# Binder design against a putative IsdG-like protein

The target is a putative protein from Alphaproteobacteria, distantly similar to the heme-degrading oxygenase IsdG. The sequence used may be one domain of it.

Target sequence: MSKFIAMNRFKVQKGSEKDFEHVWLSRETHLHELPGFVEFHLLKGPEREDHVLYSSHTVWRSKEDFEAWTKSEQFRKAHARAGSGDVKPLYVGHPEFEGFTVLMEQTNDGTSKTPVAAE

The binder was a 70-residue minibinder.

Starting design: MKRKLTEKEKEDFISIRMNVMDLSAKELIDFLKSSKNKEIRRFLKKFKKDYSAEEFKDAILELLEYLEKQ

Computed backbone of the complex, before any changes:
Amino acid sequence: MSKFIAMNRFKVQKGSEKDFEHVWLSRETHLHELPGFVEFHLLKGPEREDHVLYSSHTVWRSKEDFEAWTKSEQFRKAHARAGSGDVKPLYVGHPEFEGFTVLMEQTNDGTSKTPVAAE
Amino acid sequence: MKRKLTEKEKEDFISIRMNVMDLSAKELIDFLKSSKNKEIRRFLKKFKKDYSAEEFKDAILELLEYLEKQ
């Protein structure tokens, strides 16, 4: 079973970085409650001409575990926030999701893993 | 219609779910207008404009569950 990495890329308008970061710091995700959740990072990336790139980076034990999370009550609770209709625009465009199956994993203890294909 | 979703449709539904989490309701409506799924576009034309943002987002998630179970 191959690990799966879910990335959602945000092109955040210049000047909105702290507002965007606050949204994530105040969000209750419930991810630790989900089967197959491994770890989460919010990543700040390069500054571009009209935005600063951010990404969520969530590691799952399998793609199936990720898909189950997207259909879970924890997922529904994470987006049921008050006042979302008045949120200041944060983005250039809209977030872009990409999912990745892990083909090779190396760790700091010198092990190297090539998981079985997720198919 | 009773058919299985294609892999592309499944990927599109995942992207919609992620954007339900990450967009305002107004931003989500704009995103969904370009959906290739006819049932989603039809829902956008018919939904009641007095839904709260939370009610709209929940209705989208329910529609996706319905479409996935056909």

The site combined strand residues Asn8, Phe10 and Phe97, a helical stretch from Phe66 to Arg76, and loops carrying Arg27, His79, Tyr91, His94 and Pro95. The binder faced it mainly with helices 1 and 4.

Every structure and binding verdict here came from computation, not experiment. Each step was compared with the baseline, the best design up to that point. All replacements were in the binder, and three-letter names denote target residues unless marked as the binder's.

## 1. Positions 15 and 57

The first step changed serine 15 to glycine and lysine 57 to asparagine. The serine grazed Phe97, and the lysine lay against His79. The pair was predicted to be deleterious. Glycine made no lasting contact, and asparagine only brushed His79 and Gly83. Shorter reach may have mattered, as may glycine's tendency to loosen helices.

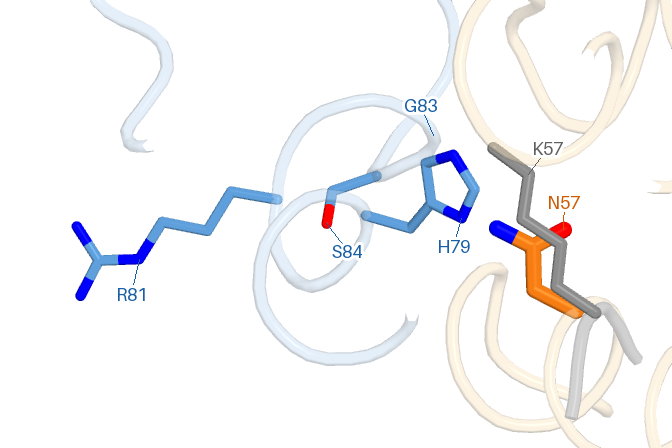
Lysine 57 to asparagine near His79, Arg81 and Gly83, with the old side chain gray, the new one orange and target residues blue. Here and below, any dashes link polar atoms that lie close in one sampled model; the discussion ignores those that don't recur across predictions.

## 2. Positions 19 and 20

Asparagine 19 to tryptophan came with valine 20 to tyrosine, both in helix 1. The asparagine skimmed His94 and Pro95, while the valine rested on His79. These replacements were expected to hurt. Tryptophan met His94 and hydrogen-bonded to the Pro95 backbone, and tyrosine reached Phe75. However, binder contacts with Phe66, Tyr91 and Ala80 disappeared, suggesting that the rings displaced the helix.

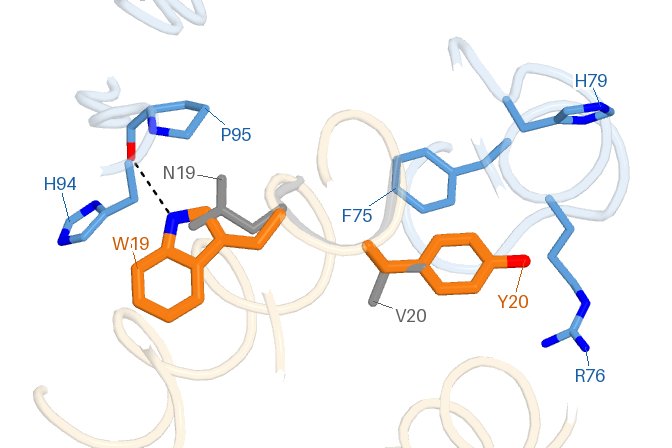
Valine 20 to tyrosine and asparagine 19 to tryptophan, with Phe75, His79, His94 and Pro95.

## 3. Positions 54 and 57

In helix 4, this step changed glutamate 54 to leucine and lysine 57 to arginine, residues that had rested on Ala80 and His79 respectively. The predicted effect was deleterious. Leucine found no stable partner, and arginine only grazed His79 and Ala82. Keeping the positive charge did not preserve the lysine's packing.

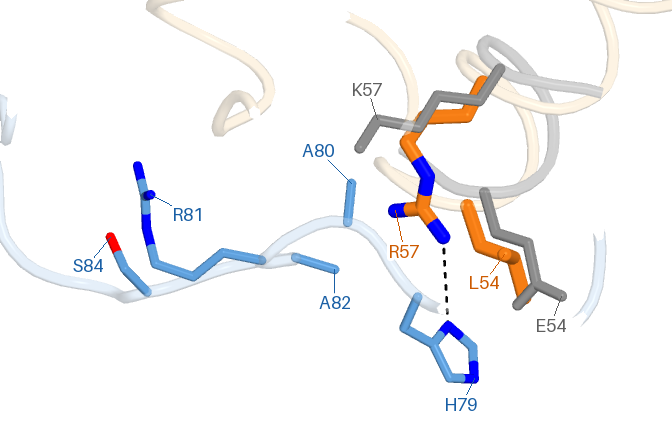
Lysine 57 to arginine and glutamate 54 to leucine, beside His79, Ala80 and Ala82.

## 4. Positions 58 and 61

Aspartate 58 to glycine and leucine 61 to alanine altered a salt bridge and a packing contact, both with Arg76. The step was expected to hurt. Neither small residue held on to the target, so Arg76 probably missed the neighbouring charge, the nonpolar cover for its long stem, or both.

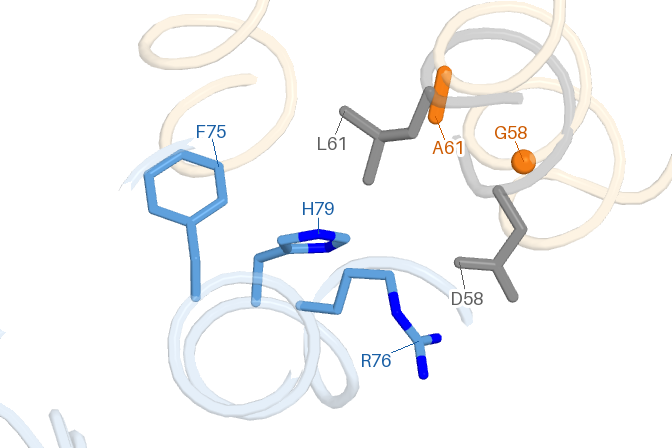
Leucine 61 to alanine and aspartate 58 to glycine, near Phe75, Arg76 and His79.

## 5. Positions 21 and 31

Next came methionine 21 to glutamine and phenylalanine 31 to tyrosine. The methionine touched Trp69, Phe75 and His79, with a backbone hydrogen bond to Arg27, and the phenylalanine leaned on His94. Together the replacements were predicted to be beneficial, and both entered the baseline.

Glutamine hydrogen-bonded to Arg27 and the Phe75 backbone while packing against Arg27, Phe75 and Ala78. Tyrosine kept His94. Binder Met18 gained Phe75, though binder Asp22 lost its bond to Tyr91. An amide plausibly suited this partly polar spot, but neither replacement was tested alone.

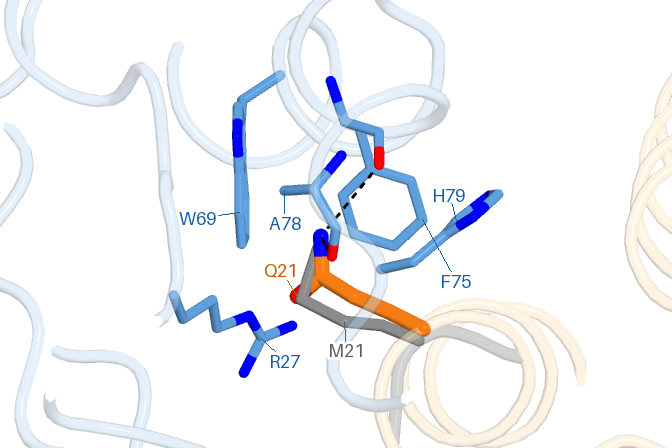
Methionine 21 to glutamine among Arg27, Trp69, Phe75, Ala78 and His79.

## 6. Positions 22 and 62

This step paired aspartate 22 to alanine with glutamate 62 to aspartate. The original aspartate bonded to Asn8, lay on Phe10 and formed a salt bridge with Arg27, whereas the glutamate scarcely reached Arg76. The combination was expected to help and became the baseline.

Alanine nestled against Trp24 and Pro95, and its backbone bonded to Tyr91. The new aspartate formed a salt bridge with Arg76. Either the snug methyl group or the better-placed charge could have supplied the gain.

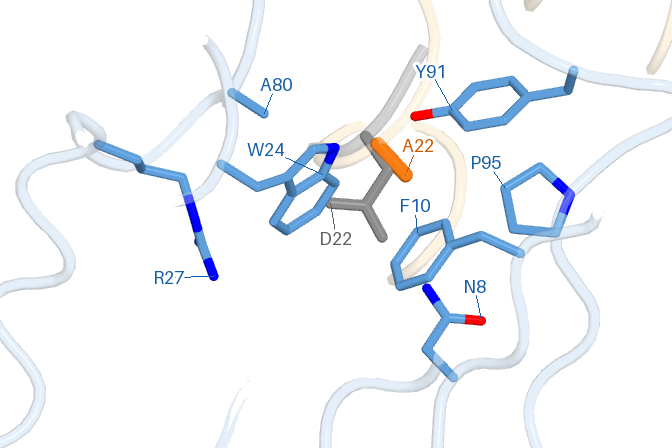
Aspartate 22 to alanine, with Asn8, Phe10, Trp24, Arg27, Tyr91 and Pro95.

## 7. Positions 23 and 25

Leucine 23 to alanine, in the loop after helix 1, accompanied alanine 25 to leucine. The original leucine covered Tyr91 and Pro95, and the alanine grazed Asp86. The prediction was deleterious. Position 23 kept only Pro95, and position 25 had no lasting contact. Despite gains elsewhere, binder Gln21 lost its bond to Phe75 and binder Ala22 left Trp24, hinting that the loop leucine had helped seat them.

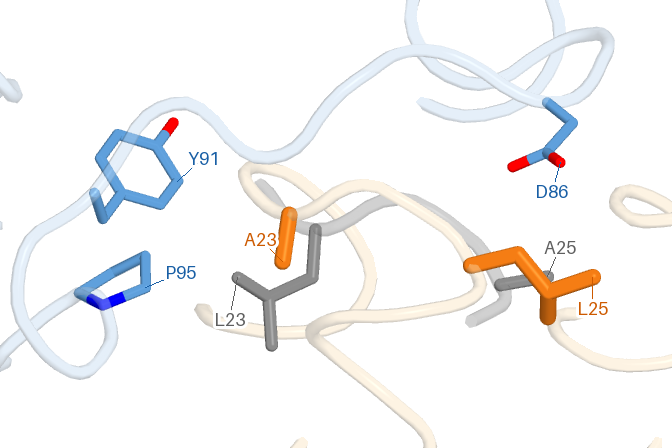
Leucine 23 to alanine and alanine 25 to leucine, near Asp86, Tyr91 and Pro95.

## 8. Positions 23 and 54

Here the replacements were leucine 23 to phenylalanine, against Tyr91 and Pro95, and glutamate 54 to serine, which now faintly contacted Ala82 and Gly83. They were expected to hurt. Phenylalanine added His94 and serine met Ala80, but binder Met18 left Phe75, and hydrogen bonds to the Pro95 and Ala80 backbones vanished. The ring may have been too large for the existing fit.

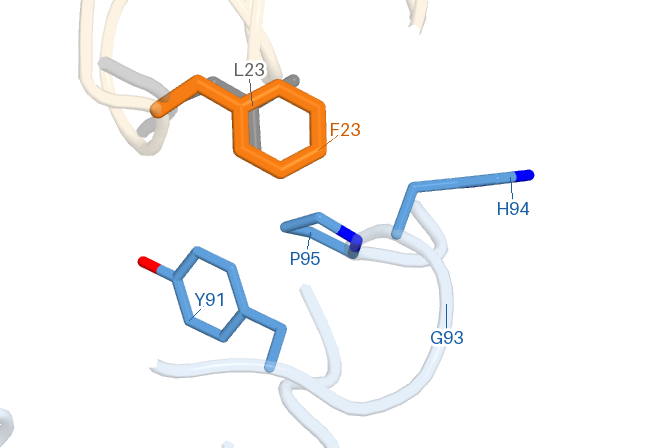
Leucine 23 to phenylalanine beside Tyr91, His94 and Pro95.

## 9. Positions 19 and 22

Asparagine 19 to tyrosine was combined with alanine 22 to isoleucine. The asparagine bonded to the Pro95 backbone, and the alanine touched Trp24, Pro95 and, through its backbone, Tyr91. This was predicted to be strongly deleterious. Tyrosine reached Pro95 and Phe97, and isoleucine met Asn8, Phe10 and Pro95, giving up Trp24 and the Tyr91 bond. Crowding was a likely cause.

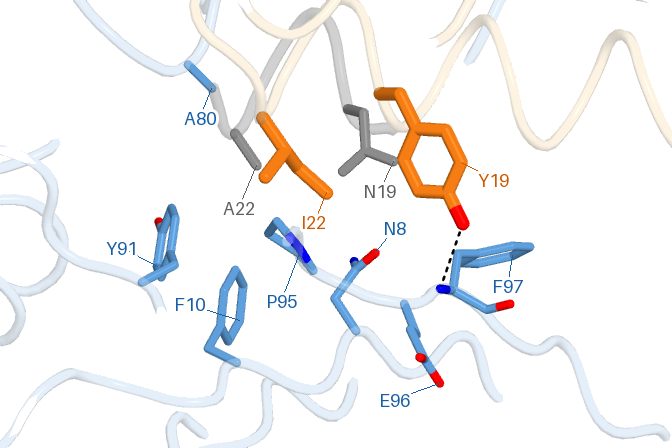
Alanine 22 to isoleucine and asparagine 19 to tyrosine, with Asn8, Phe10, Tyr91, Pro95 and Phe97.

## 10. Positions 20 and 24

Valine 20 to serine and serine 24 to proline involved only glancing contacts, the first with His79 and the second with Arg81, Gly85 and Asp86. The step was predicted to be neutral and was not kept. The new serine skimmed Phe75 and His79. Proline packed against Arg81 and Val87, a gain perhaps offset by binder Ala22 losing its bond to Tyr91.

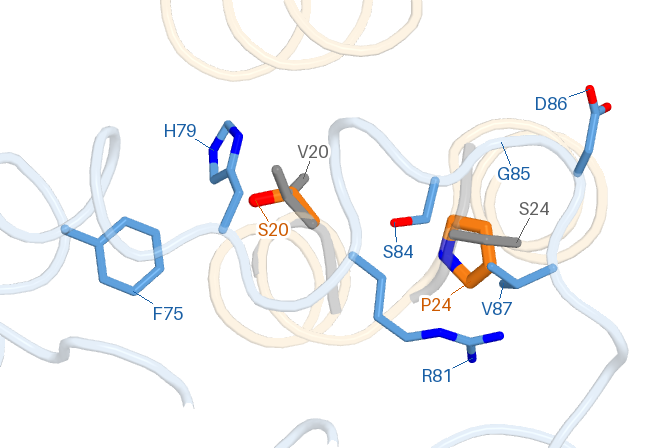
Serine 24 to proline and valine 20 to serine, near Phe75, His79, Arg81 and Val87.

## 11. Positions 20, 24, 34 and 65

Valine 20 to serine returned, alongside serine 24 to threonine, serine 34 to lysine and glutamate 65 to aspartate. Positions 20 and 24 had the same light contacts, position 34 had none, and the glutamate paired with Arg76. The set was expected to help, and all four joined the baseline.

Threonine settled against Arg81, aspartate kept the Arg76 salt bridge, serine remained peripheral and lysine stayed off the target. Binder Asn19 lost its bond to Pro95. Threonine's extra methyl group may have steadied the Arg81 loop, though its contribution was not isolated.

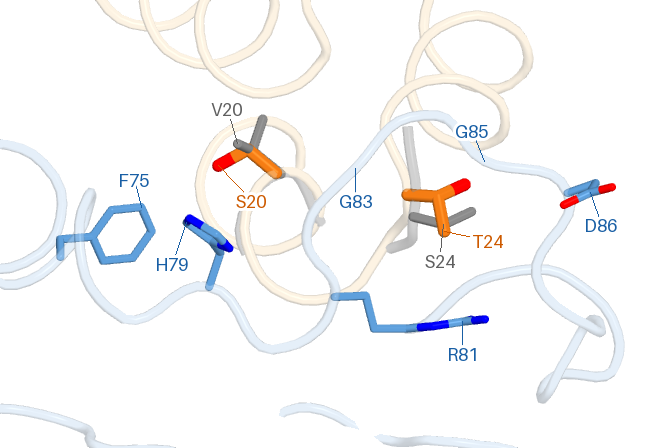
Serine 24 to threonine and valine 20 to serine, with Phe75, His79 and Arg81.

## 12. Positions 20 and 68

This step made serine 20 to aspartate and glutamate 68 to aspartate. The serine brushed Phe75 and His79, and the glutamate formed a salt bridge with Lys71. A large deleterious effect was predicted. Binder Asp68 appeared too short to hold Lys71. Binder Asp20 pressed on His79 while contacts with Ala80 and Arg81 were lost, so the added charge may have disturbed that loop.

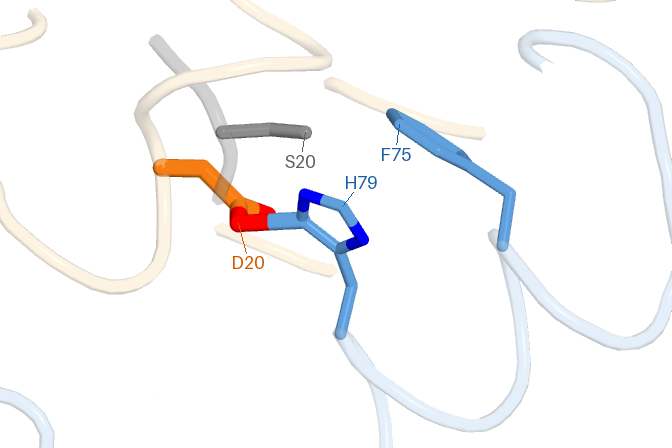
Serine 20 to aspartate beside Phe75 and His79.

## 13. Positions 17, 22, 54 and 61

The replacements were arginine 17 to lysine, alanine 22 to serine, glutamate 54 to lysine and leucine 61 to lysine. The arginine bonded to the Thr70 backbone and lay across Thr70, Lys71 and Phe75. The alanine contacted Trp24, Tyr91 and Pro95, the glutamate grazed His79, and the leucine covered Arg76.

They were expected to hurt badly. Binder Lys17 still reached Thr70 and Phe75, but serine kept only the Tyr91 bond. Binder Lys54 made no lasting contact, binder Lys61 hardly met Arg76, and contacts with Ala80 and Arg81 fell away. Repulsion from this basic surface probably compounded the lost packing.

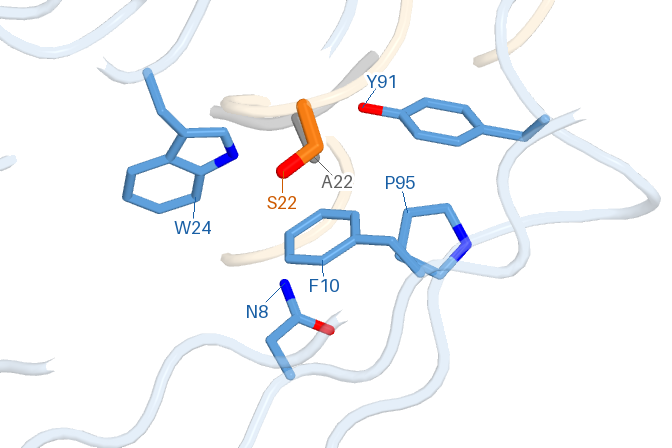
Alanine 22 to serine, with Trp24, Tyr91 and Pro95.

## 14. Positions 18 and 62

Methionine 18 to leucine came with aspartate 62 to glutamine. The methionine spanned Asn8, Phe66, Trp69, Phe75 and Phe97, and the aspartate paired with Arg76. The pair was predicted to be deleterious. Leucine retained only Trp69 and Phe97, glutamine merely grazed Arg76, and binder Arg17 lost its bond to Thr70. A branched chain seemingly filled the aromatic pocket less well, and a neutral amide could not form the salt bridge.

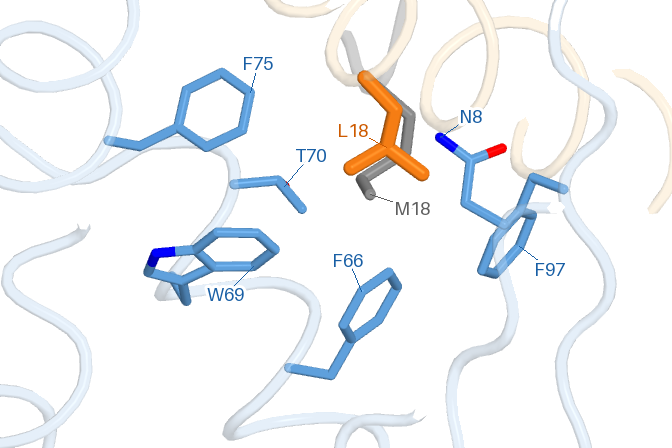
Methionine 18 to leucine among Asn8, Phe66, Trp69, Phe75 and Phe97.

## 15. Positions 21 and 24

Glutamine 21 to phenylalanine was tried with threonine 24 to proline. The glutamine bonded to Arg27 and the backbones of Phe75 and Ala80, and the threonine rested on Arg81. The change was expected to hurt. The ring contacted Trp24, Arg27, Phe75, Ala78 and His79, while proline moved to Val87. Binder Met18 lost Phe75, binder Ala22 lost Trp24 and binder Glu27 lost Arg81, suggesting that the ring crowded its neighbours.

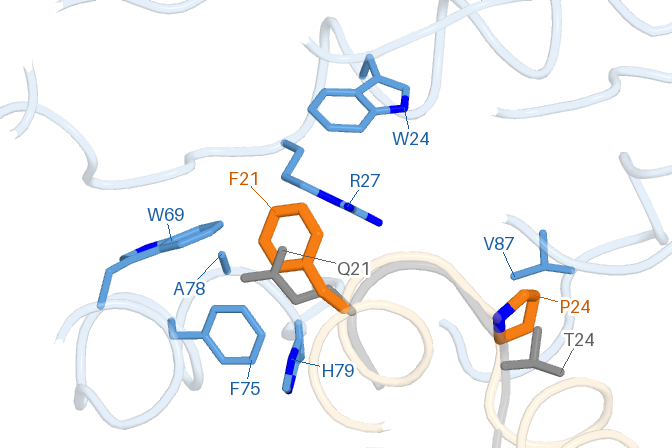
Glutamine 21 to phenylalanine and threonine 24 to proline, with Trp24, Arg27, Phe75, His79 and Val87.

## 16. Positions 21 and 26

Glutamine 21 to methionine restored the starting residue at the contact with Arg27, Phe75 and Ala80. It came with lysine 26 to glutamate, where the lysine had skimmed Ser84. The predicted effect was neutral, and the baseline stood. Methionine lay against Trp69 and Phe75, and glutamate stayed clear of the target. Nonpolar packing apparently substituted for the hydrogen bonds, cautioning against crediting glutamine alone for step 5.

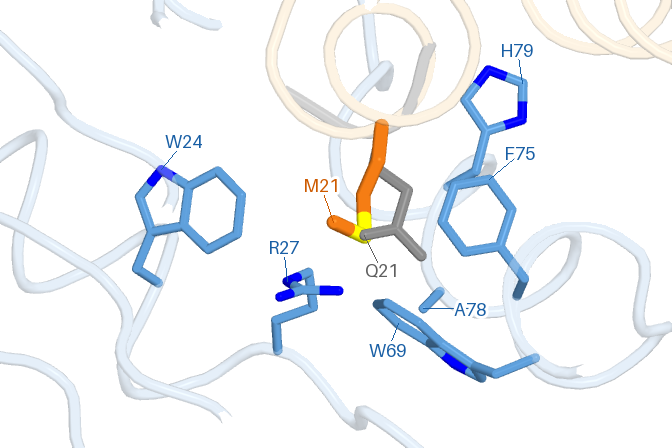
Glutamine 21 to methionine near Arg27, Trp69 and Phe75.

## 17. Positions 19 and 22

This step changed asparagine 19 to methionine and alanine 22 to aspartate. Both old residues touched Pro95, and the alanine also contacted Trp24 and Tyr91. The result was predicted to be neutral, so neither was retained. Methionine met His94. Aspartate recovered Asn8, Phe10 and Arg27 and kept the Tyr91 bond, although packing on Arg81 and Gly83 was lost elsewhere. Position 22 thus seemed to allow either a small nonpolar fit or a matched charge.

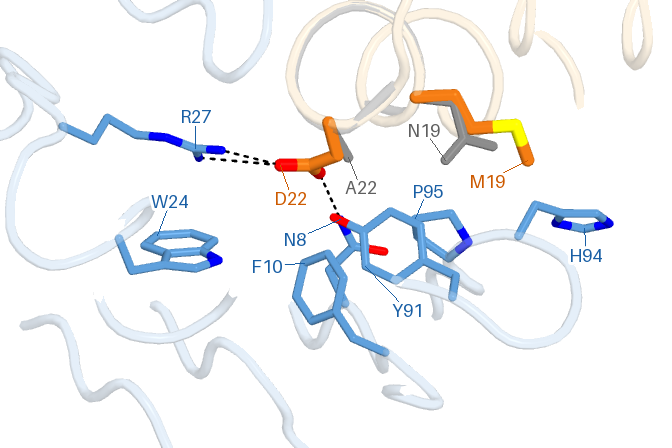
Alanine 22 to aspartate and asparagine 19 to methionine, with Asn8, Phe10, Arg27, Tyr91 and His94.

## 18. Positions 58 and 61

Aspartate 58 to glutamate and leucine 61 to isoleucine revisited the salt bridge and packing at Arg76. These replacements were expected to hurt. Both interactions survived, and only binder Thr24's contact with Arg81 disappeared, so the contacts offered little explanation.

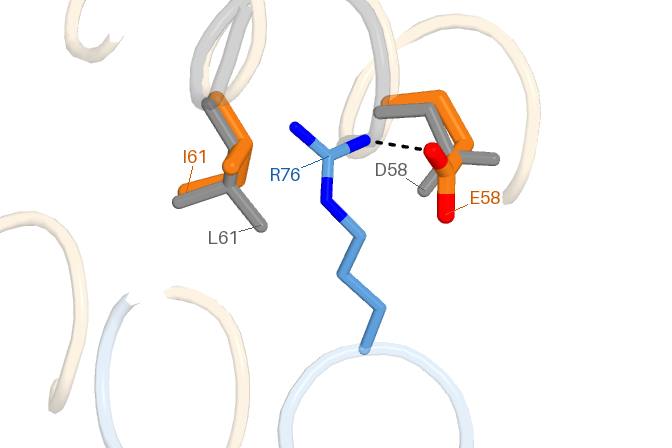
Aspartate 58 to glutamate and leucine 61 to isoleucine beside Arg76.

## 19. Positions 17, 20, 27 and 57

This step combined arginine 17 to glutamate, serine 20 to aspartate, glutamate 27 to glutamine and lysine 57 to histidine. The arginine engaged Thr70, Lys71 and Phe75, and the serine brushed Phe75 and His79. The glutamate formed a salt bridge with Arg81, whose backbone bonded to the lysine.

The set was predicted to be severely deleterious. The binder could not be placed reliably, so no new contacts could be read. Disrupting several anchors at once was a plausible cause.

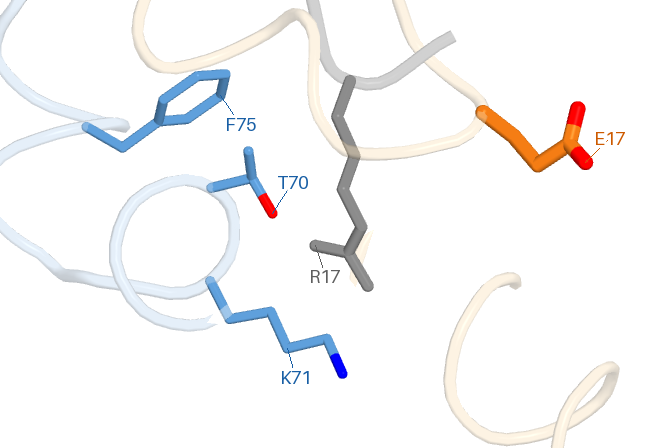
Arginine 17 to glutamate near Thr70, Lys71 and Phe75, with the variant laid onto the earlier design's pose.

## The resulting design

The best design was the baseline from step 11, which also carried the replacements from steps 5 and 6. It was predicted to bind far better than the start, with a confidently modelled interface.

Final design: MKRKLTEKEKEDFISIRMNSQALTAKELIDYLKKSKNKEIRRFLKKFKKDYSAEEFKDAILDLLDYLEKQ

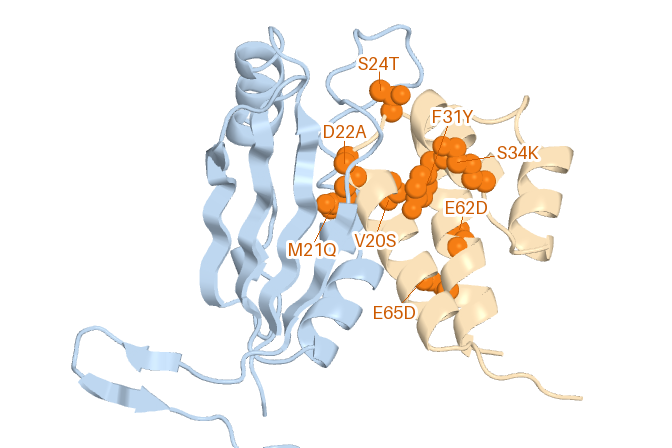
The final complex, with the target pale blue, the binder pale orange and side chains that differ from the start as orange spheres.

## What this target wants from a binder

Because replacements came in groups, these preferences are inferences. The predictions favored a nonpolar core, with binder Ile14 against Phe66 and Phe97, flexible binder Met18 in the aromatic pocket, and binder Arg17 across Thr70 and Phe75. Position 21 accepted glutamine or methionine, position 22 alanine or aspartate, and leucine at 23 suited Tyr91 and Pro95.

Around that core, they favored acids facing the target's basic residues: aspartates at 58, 62 and 65 with binder Leu61 around Arg76, and a full-length glutamate at 68 for Lys71. Binder Thr24, Glu27 and Lys57 held the Arg81 loop.

The predictions disfavored designs with bulky rings at positions 19 to 23, isoleucine or serine at 22, aspartate at 20, added lysines on helix 4, or fewer partners for Arg76. Extra local contacts were rarely expected to help when they cost established ones nearby.